# Side-chain preferences of a minibinder against a RelE/StbE family toxin

An isoleucine on one of the target's strands offered a nonpolar surface to two binder helices at once, in a site otherwise rich in charged side chains. The target was a type II toxin-antitoxin system mRNA interferase toxin of the RelE/StbE family, from Bdellovibrionota.

Target sequence: MYKVLETKDVRKSLKKIPVEIQRKYKAWISAVQNGGSENLINFAGFKDKALKGKLRECRASRLNIQYRVIYTEDKMVKEIIVVSVTTHKYEEVIR

Starting minibinder, 67 residues: DKLIVKSNDSTEILLAIIRWMMHATEETPEILVVIRNGKTVELDRSKFRSLAEAAQAAGDGEVEEVQ

The predicted pose of the binder on its target:
Amino acid sequence: MYKVLETKDVRKSLKKIPVEIQRKYKAWISAVQNGGSENLINFAGFKDKALKGKLRECRASRLNIQYRVIYTEDKMVKEIIVVSVTTHKYEEVIR
Amino acid sequence: DKLIVKSNDSTEILLAIIRWMMHATEETPEILVVIRNGKTVELDRSKFRSLAEAAQAAGDGEVEEVQ
Repeated sequence: MYKVLETKDVRKSLKKIPVEIQRKYKAWISAVQNGGSENLINFAGFKDKALKGKLRECRASRLNIQYRVIYTEDKMVKEIIVVSVTTHKYEEVIR
Repeated sequence: DKLIVKSNDSTEILLAIIRWMMHATEETPEILVVIRNGKTVELDRSKFRSLAEAAQAAGDGEVEEVQ
């Protein structure tokens, strides 16, 4: 199973978002724990994709129309680190 | 000979660690120096087998495992 880690800032941001998004995030966690980003194909709503540019080391999944999970994945050691859970302005988080 | 990141933003620090670990070339310094809230941590890339290990070494509670 994949290990999923979160930063303190992610934990803080989760407390501030709507409960239905928190539930979607927990479902996303379970999905990636059970097979990494490849398992997200089995769940239609996440629309997972690789990012480019400054975030090329990262992927993003949708929790809904407004919210994204930005994360990195290491398939060799089966680890995922959640970098940010934020609105679709995720490029501004990197600036 | 060292790469320095000075920031109080955990996301910025984490992304610096990610780039330093995942896109290392022969020109990438082996030592990353993280300066956060007046504290300094030196990370040696050769000591870590995973990004999670490096991120955890960067500071107390920088990343925590879910569940």

All structures and judgments of binding described here came from computation, not experiment.

That isoleucine, target I81, initially met L14 of the binder's first helix and L51 of its second. Binder E64 and V66, in and just beyond the fourth strand, paired through their backbones with target E6 and V4. Each round altered the best design so far, called the reference, and was compared with it. Residues below belong to the binder unless assigned to the target.

## The third strand and second helix

Round 1 made the substitution V41→K in the third strand, where valine had no lasting contact with the target. With lysine in place, the target was predicted to be engaged about as well as by the reference. Lysine found no partner either, and the starting design was retained.

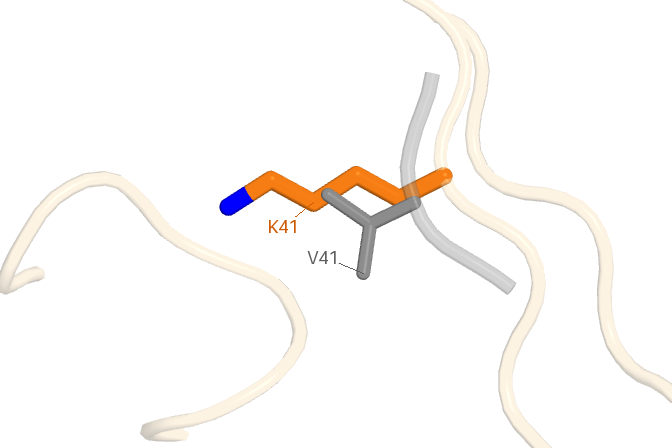
V41→K is shown with no target residue near enough to draw; in the close-ups, old side chains are gray, new ones orange and target residues blue. Throughout, dashed lines are the polar contacts of just the one model drawn; some don't hold up in repeat predictions, and the text doesn't count them.

Round 2 introduced L51→A, shortening a leucine that lay against target T72 and I81. The computed verdict was improved binding, and this design became the reference. Alanine only grazed target I81, but neighbouring A52 now packed there. On the first helix, R19 gained a salt bridge to target E57 and M22 reached target D74, while I18 and M22 lost their packing on target E57 and H23 its hydrogen bond to it. Removing bulk may have let both helices settle more comfortably.

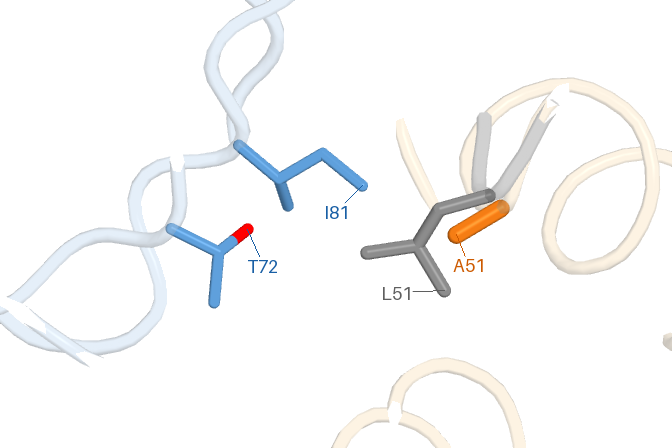
L51→A is shown beside target T72 and I81.

## The fourth strand and its surroundings

Round 3 tested Q67→I at the C-terminus, where glutamine had no regular partner. When isoleucine was put in, predicted affinity held, and the reference stood. The new side chain merely brushed target Q33, probably burying too little surface to matter.

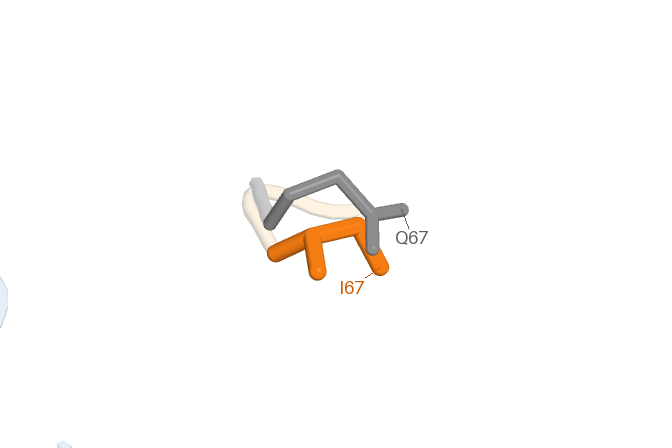
Q67→I is shown with no target residue within drawing distance.

In round 4, V63→G removed a side chain that rested on target L5 and E6. Here modelled binding got worse. Glycine scarcely reached either residue, although Q56 now met target L5 and the V66 backbone hydrogen-bonded to target Q33. Valine's branched side chain favors an extended backbone, so glycine probably cost both packing and strand stability.

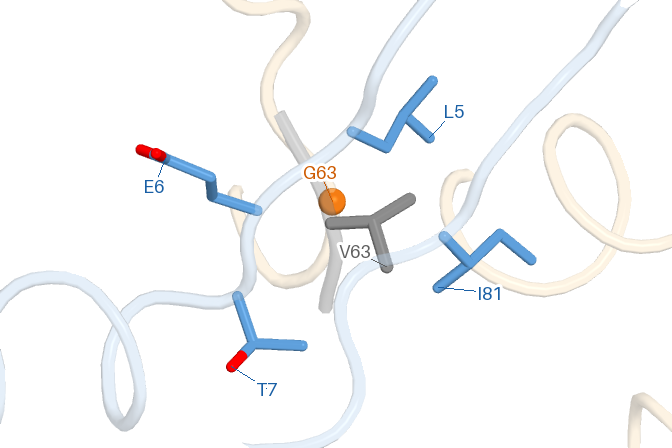
V63→G is shown with target L5, E6, T7 and I81.

Round 5 combined R19→I/G61→F/E64→L. R19 had bonded to target E57 and the backbone of target K54, G61 had skimmed target K8, and E64 had formed a salt bridge with target R11. The resulting design was predicted to be a looser binder than the reference. I19 and L64 still packed on target E57 and R11, respectively, but both salt bridges vanished, F61 found no stable partner, and L14 left target I81. Lost charge pairing was a plausible cause, though no single substitution could be blamed.

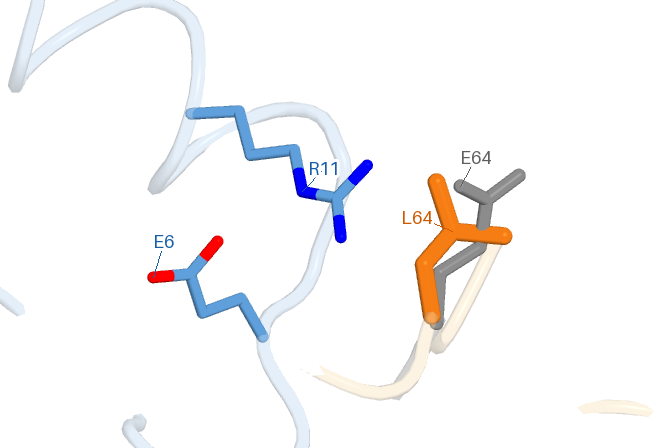
E64→L is shown with target E6 and R11.

## The second helix and adjoining loop

Round 6 applied A52→Y to an alanine nestled against target L5 and I81. With tyrosine there, the target was engaged less well in the prediction. The ring kept target L5 but met target E79 in place of I81, suggesting that it was too large for the space alanine occupied.

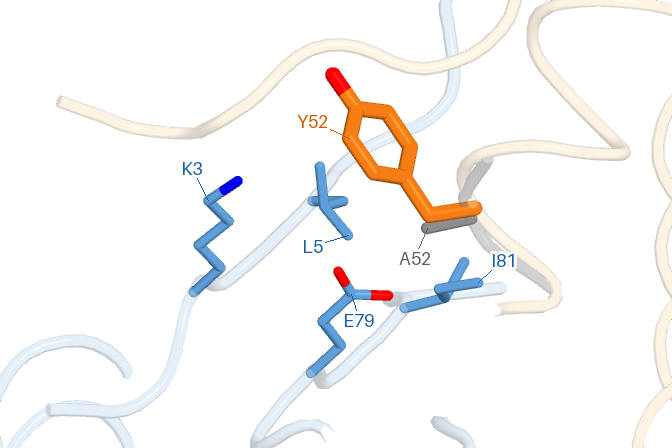
A52→Y is shown among target K3, L5, E79 and I81.

Round 7 brought R49→L to a loop position in glancing contact with target V77. The predicted verdict was essentially unchanged binding, and arginine stayed. Leucine remained just as peripheral, and new packing and a backbone hydrogen bond between A52 and target E79 brought no evident benefit.

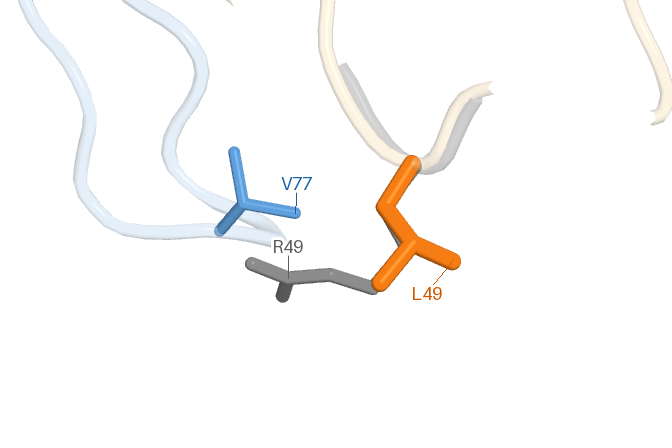
R49→L is shown near target V77.

## The paired strand and the first helix

Round 8 tried V63→A, trimming the valine that covered target L5 and E6. When alanine was put in, expected affinity fell. It kept only the contact with target L5, which Q56 also joined. As with glycine, a smaller side chain less suited to a strand seemed a poor replacement.

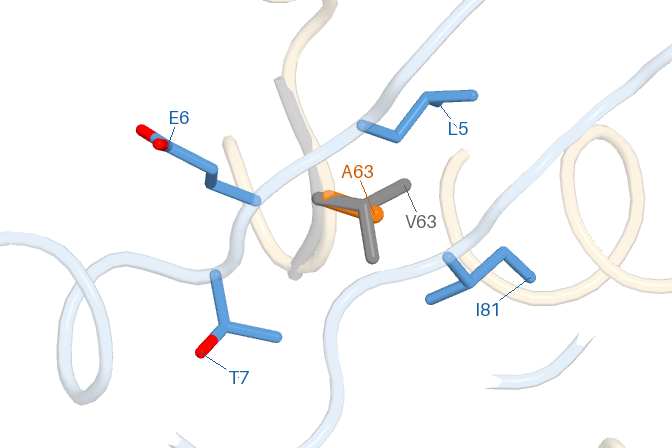
V63→A is shown with target L5, E6, T7 and I81.

Round 9 exchanged the same valine over target L5 and E6 for a long, charged residue, V63→R. In this case, computed binding got far worse. Arginine left both partners for target T7, while E62 gained packing on target K8 and E65 on target L5. Together, the replacements suggested a need for compact nonpolar bulk, which length alone could not supply.

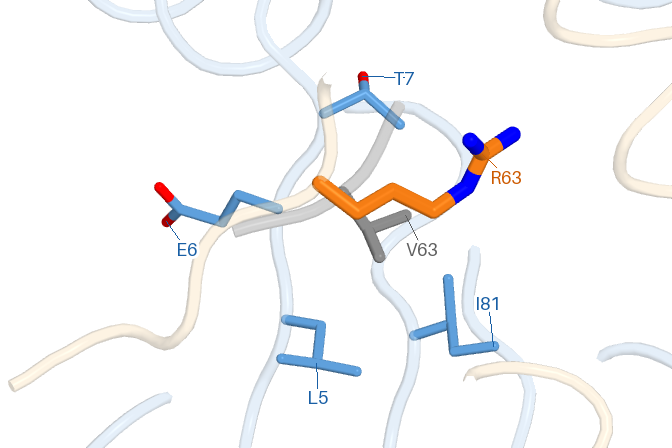
V63→R is shown with target L5, E6, T7 and I81.

Round 10 evaluated H23→N just beyond the first helix, where histidine leaned on target E57. The variant was modelled as about as tight a binder as the reference and was not adopted. Asparagine hydrogen-bonded to the same glutamate, apparently an even trade for the packing.

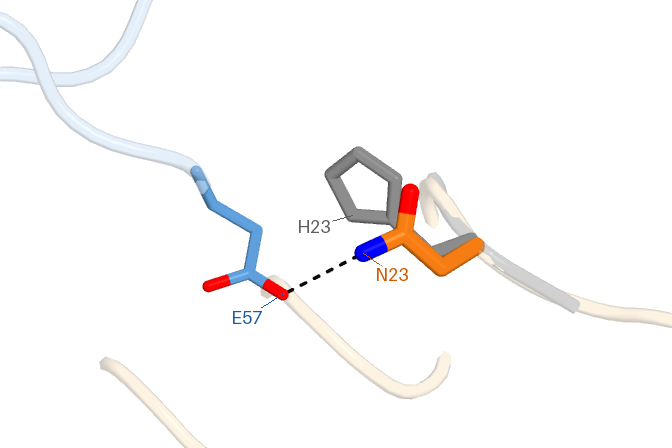
H23→N is shown beside target E57.

Round 11 placed Q67→S at the terminal glutamine, which made no sustained contact. With serine in place, predicted engagement matched that of the reference, which was kept. Serine was likewise unattached, consistent with a position that had tolerated isoleucine too.

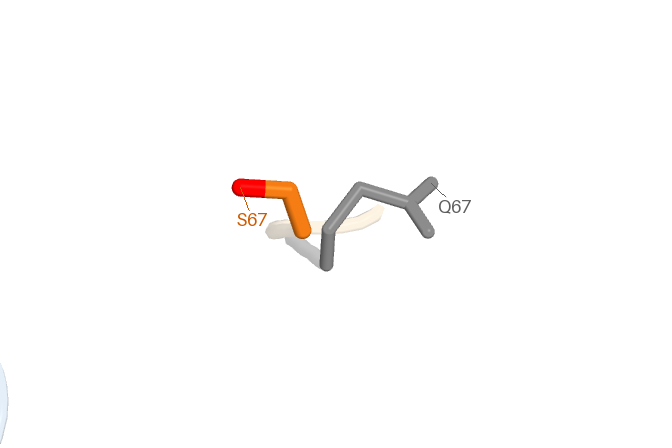
Q67→S is shown with no target residue close enough to include.

Round 12 joined L14→F/R49→E/V66→A. L14 had packed against target I81 and V83, R49 had grazed target V77, and V66 had covered target V4, E6 and I29. The computed verdict was greatly reduced binding. A66 kept its backbone pairing but lost target I29, F14 added target T7, and E49 stayed marginal. Meanwhile A52 lost target L5 and I18 gained target E57. Poorer packing at the strand's end or crowding by phenylalanine could have contributed, but the effects were not separated.

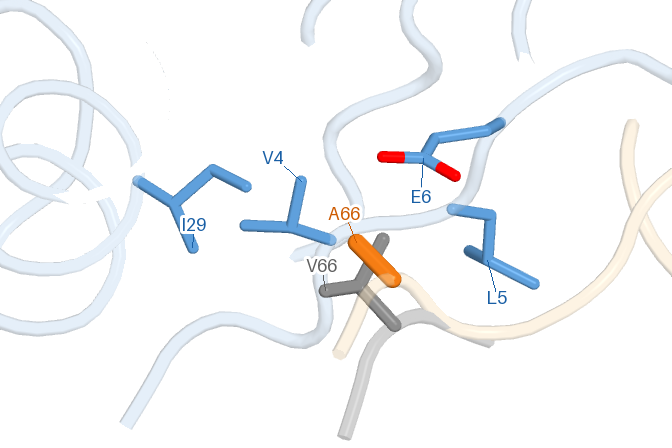
V66→A is shown with target V4, L5, E6 and I29.

## The rim of the interface

Round 13 combined S10→P/G61→P/Q67→I. S10 had lightly touched target D9, G61 had skimmed target K8, and Q67 had been free of lasting contacts. When these substitutions were put in, predicted affinity rose, and all were carried into the new reference. P10 only brushed target D9, P61 only brushed target T7, and I67 had no regular partner, but E62 gained packing and a salt bridge with target K8. Proline restricts the backbone and may have steadied the start of the first helix or the loop entering the fourth strand. Q67→I alone had been neutral, yet neither proline was isolated.

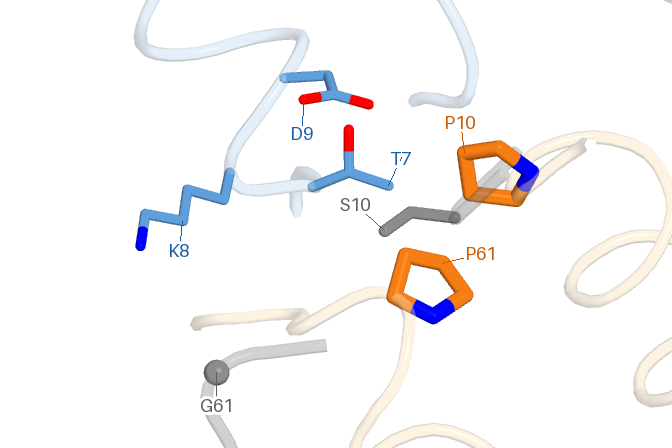
S10→P/G61→P is shown with target T7, K8 and D9.

Round 14 made M22→K, where methionine lay against target D74. Modelled binding stayed about where it was, and methionine was kept. Lysine preserved that packing and hydrogen-bonded to the backbone of target E73, while the A52 backbone bonded to target E79. Such polar bonds may do little more than replace bonds to water.

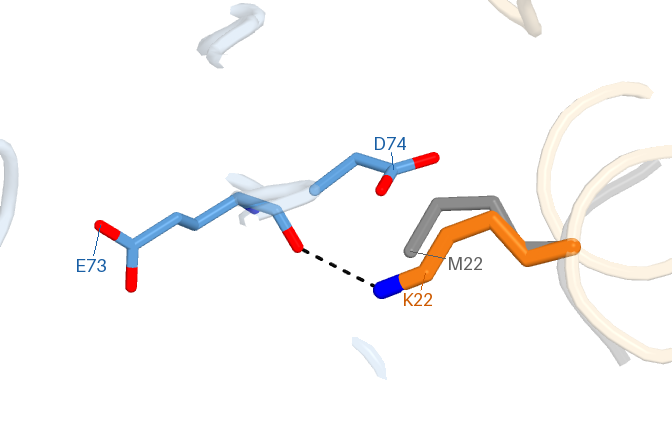
M22→K is shown beside target E73 and D74.

Round 15 examined S50→R, replacing a serine that touched target V77 and hydrogen-bonded to target E79. The design was predicted to bind about as tightly as the reference, which stood. Arginine formed a salt bridge with target E79, and the A51 and A52 backbones also bonded to that glutamate. However, arginine lay against target K3 as well, whose like charge may have offset the gains.

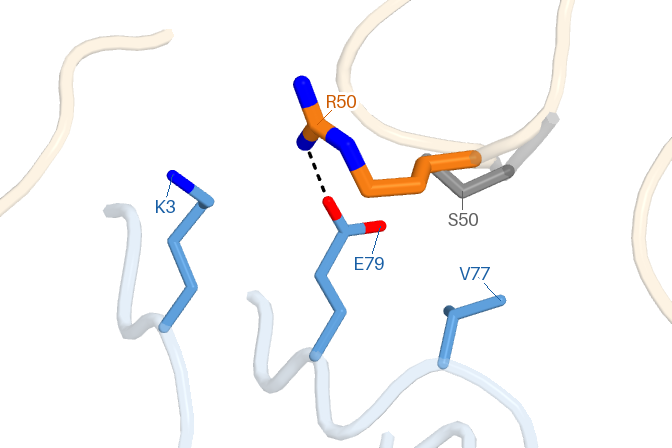
S50→R is shown with target K3, V77 and E79.

## Along the strand edge and helical face

Round 16 introduced M22→K/E62→V/E64→L. M22 had rested on target D74, E62 had held target K8 through both backbone and charge, and E64 had paired with target E6 while bridging to target R11. With these substitutions, the target was predicted to be engaged less well. K22 behaved as before, but V62 lost contact and L64 moved onto target L5, T7 and I81. E65 took over the bonds to target E6 and R11, and V66 lost its pairing with target V4. The strand appeared to have slipped by one residue, and since M22→K alone had been neutral, the glutamate replacements were the likelier cause.

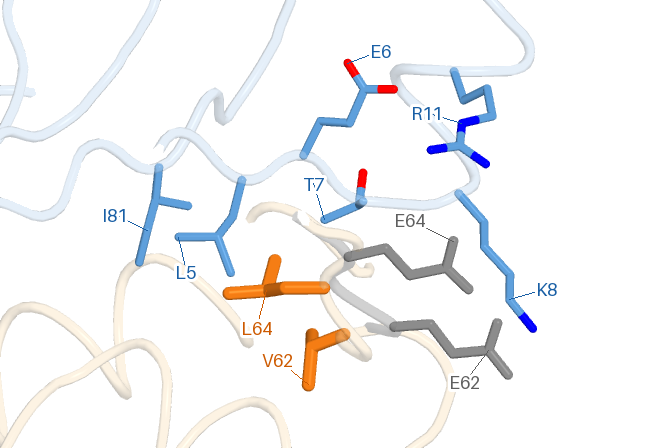
E62→V/E64→L is shown with target L5, E6, T7, K8, R11 and I81.

Round 17 tested R19→K/E64→L/E65→A. R19 had bridged to target E57 near the like charge of target R56, E64 had bridged to target R11, and E65 had lain against target K3. The predicted verdict was roughly unchanged binding, so the reference remained. Both salt bridges disappeared, but K19 packed on target E57, and L64 kept its backbone pairing and its packing on target R11. The A65 backbone also bonded to target R11, and V66 gained target L5. E64→L was thus tolerable in this combination, perhaps because the strand stayed aligned and other contacts compensated.

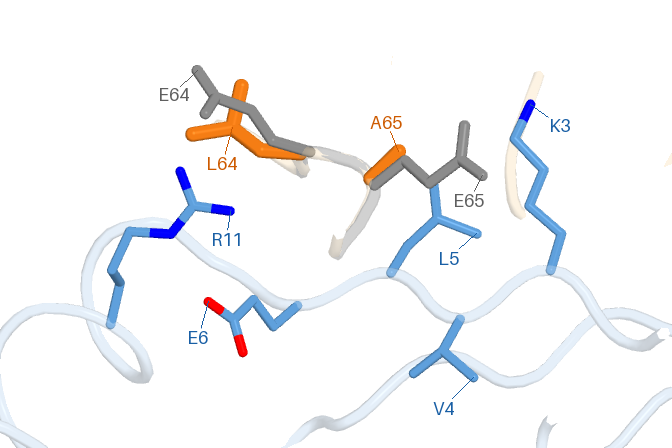
E64→L/E65→A is shown with target K3, V4, L5, E6 and R11.

Round 18 applied I18→H to a first-helix residue seated on target T72 and I81. When histidine was put in, computed affinity fell. It retained target T72 but exchanged target I81 for E57, while L15 gained target C58. A polar ring probably covered this patch less effectively than an aliphatic side chain.

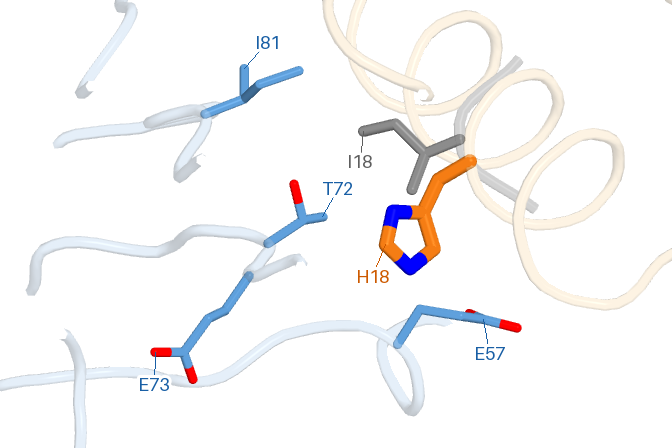
I18→H is shown with target E57, T72, E73 and I81.

Round 19 combined E62→Y/V63→Q/E65→D. In the reference, E62 bonded to target K8, V63 now packed on target T7, and E65 touched target K3. For this combination, predicted binding got far worse. Y62 lost the bonds to target K8 and only grazed target T7, and Q63 scarcely met target L5 and E6. The D65 backbone bonded to target R11, and H23 touched target E57. The loss fitted the earlier sensitivity of V63, although the other substitutions may have shared in it.

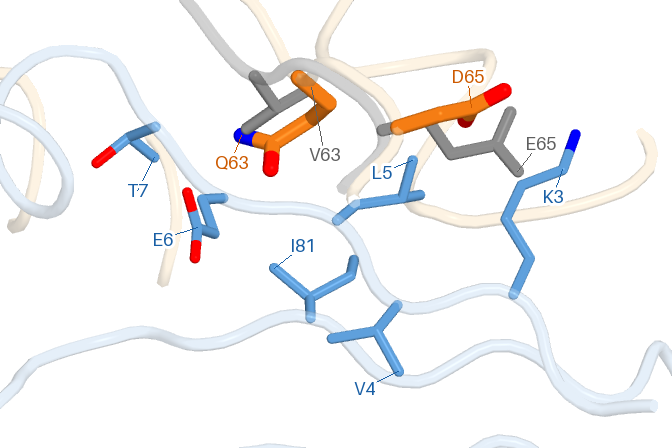
V63→Q/E65→D is shown with target K3, V4, L5, E6, T7 and I81.

## The interface as a whole

The best design came from round 13 and carried S10→P/L51→A/G61→P/Q67→I. It was predicted to bind far better than the start, with a confidently modelled interface.

Final sequence: DKLIVKSNDPTEILLAIIRWMMHATEETPEILVVIRNGKTVELDRSKFRSAAEAAQAAGDPEVEEVI

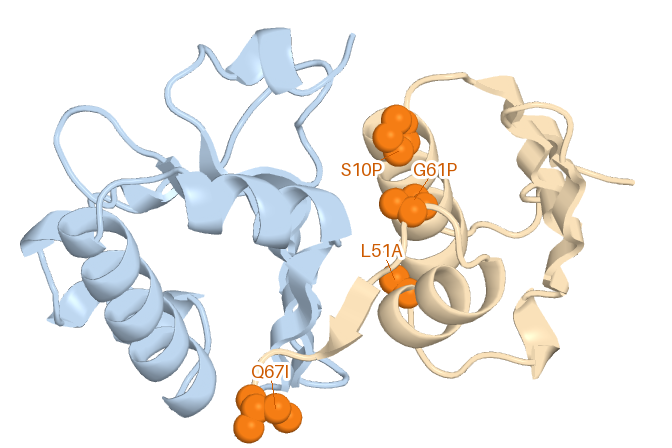
The final complex is shown with the target pale blue, the binder pale orange and side chains that differ from the start as orange spheres.

The predictions favored an aligned strand, with the backbones of E62, E64 and V66 paired to target K8, E6 and V4. Valine was preferred at position 63 over glycine, alanine and especially arginine. Keeping glutamate at 62 for target K8 and valine at 66 for target I29 also appeared favorable, though that evidence came from combined substitutions. The charge at 64 was dispensable in one setting.

On the helices, the predictions favored aliphatic I18 against target T72 and I81, with small alanines at 51 and 52. Prolines at 10 and 61 were favored as part of a set. T11 and L15 packed on target V93 and I94, but were never varied. Positions 22, 23, 41, 49, 50 and 67 accepted the single substitutions tried without predicted gain. The changes to avoid were those that added bulk at 51 or 52, put a polar ring at 18, replaced V63, or disturbed the strand's pairing with the target.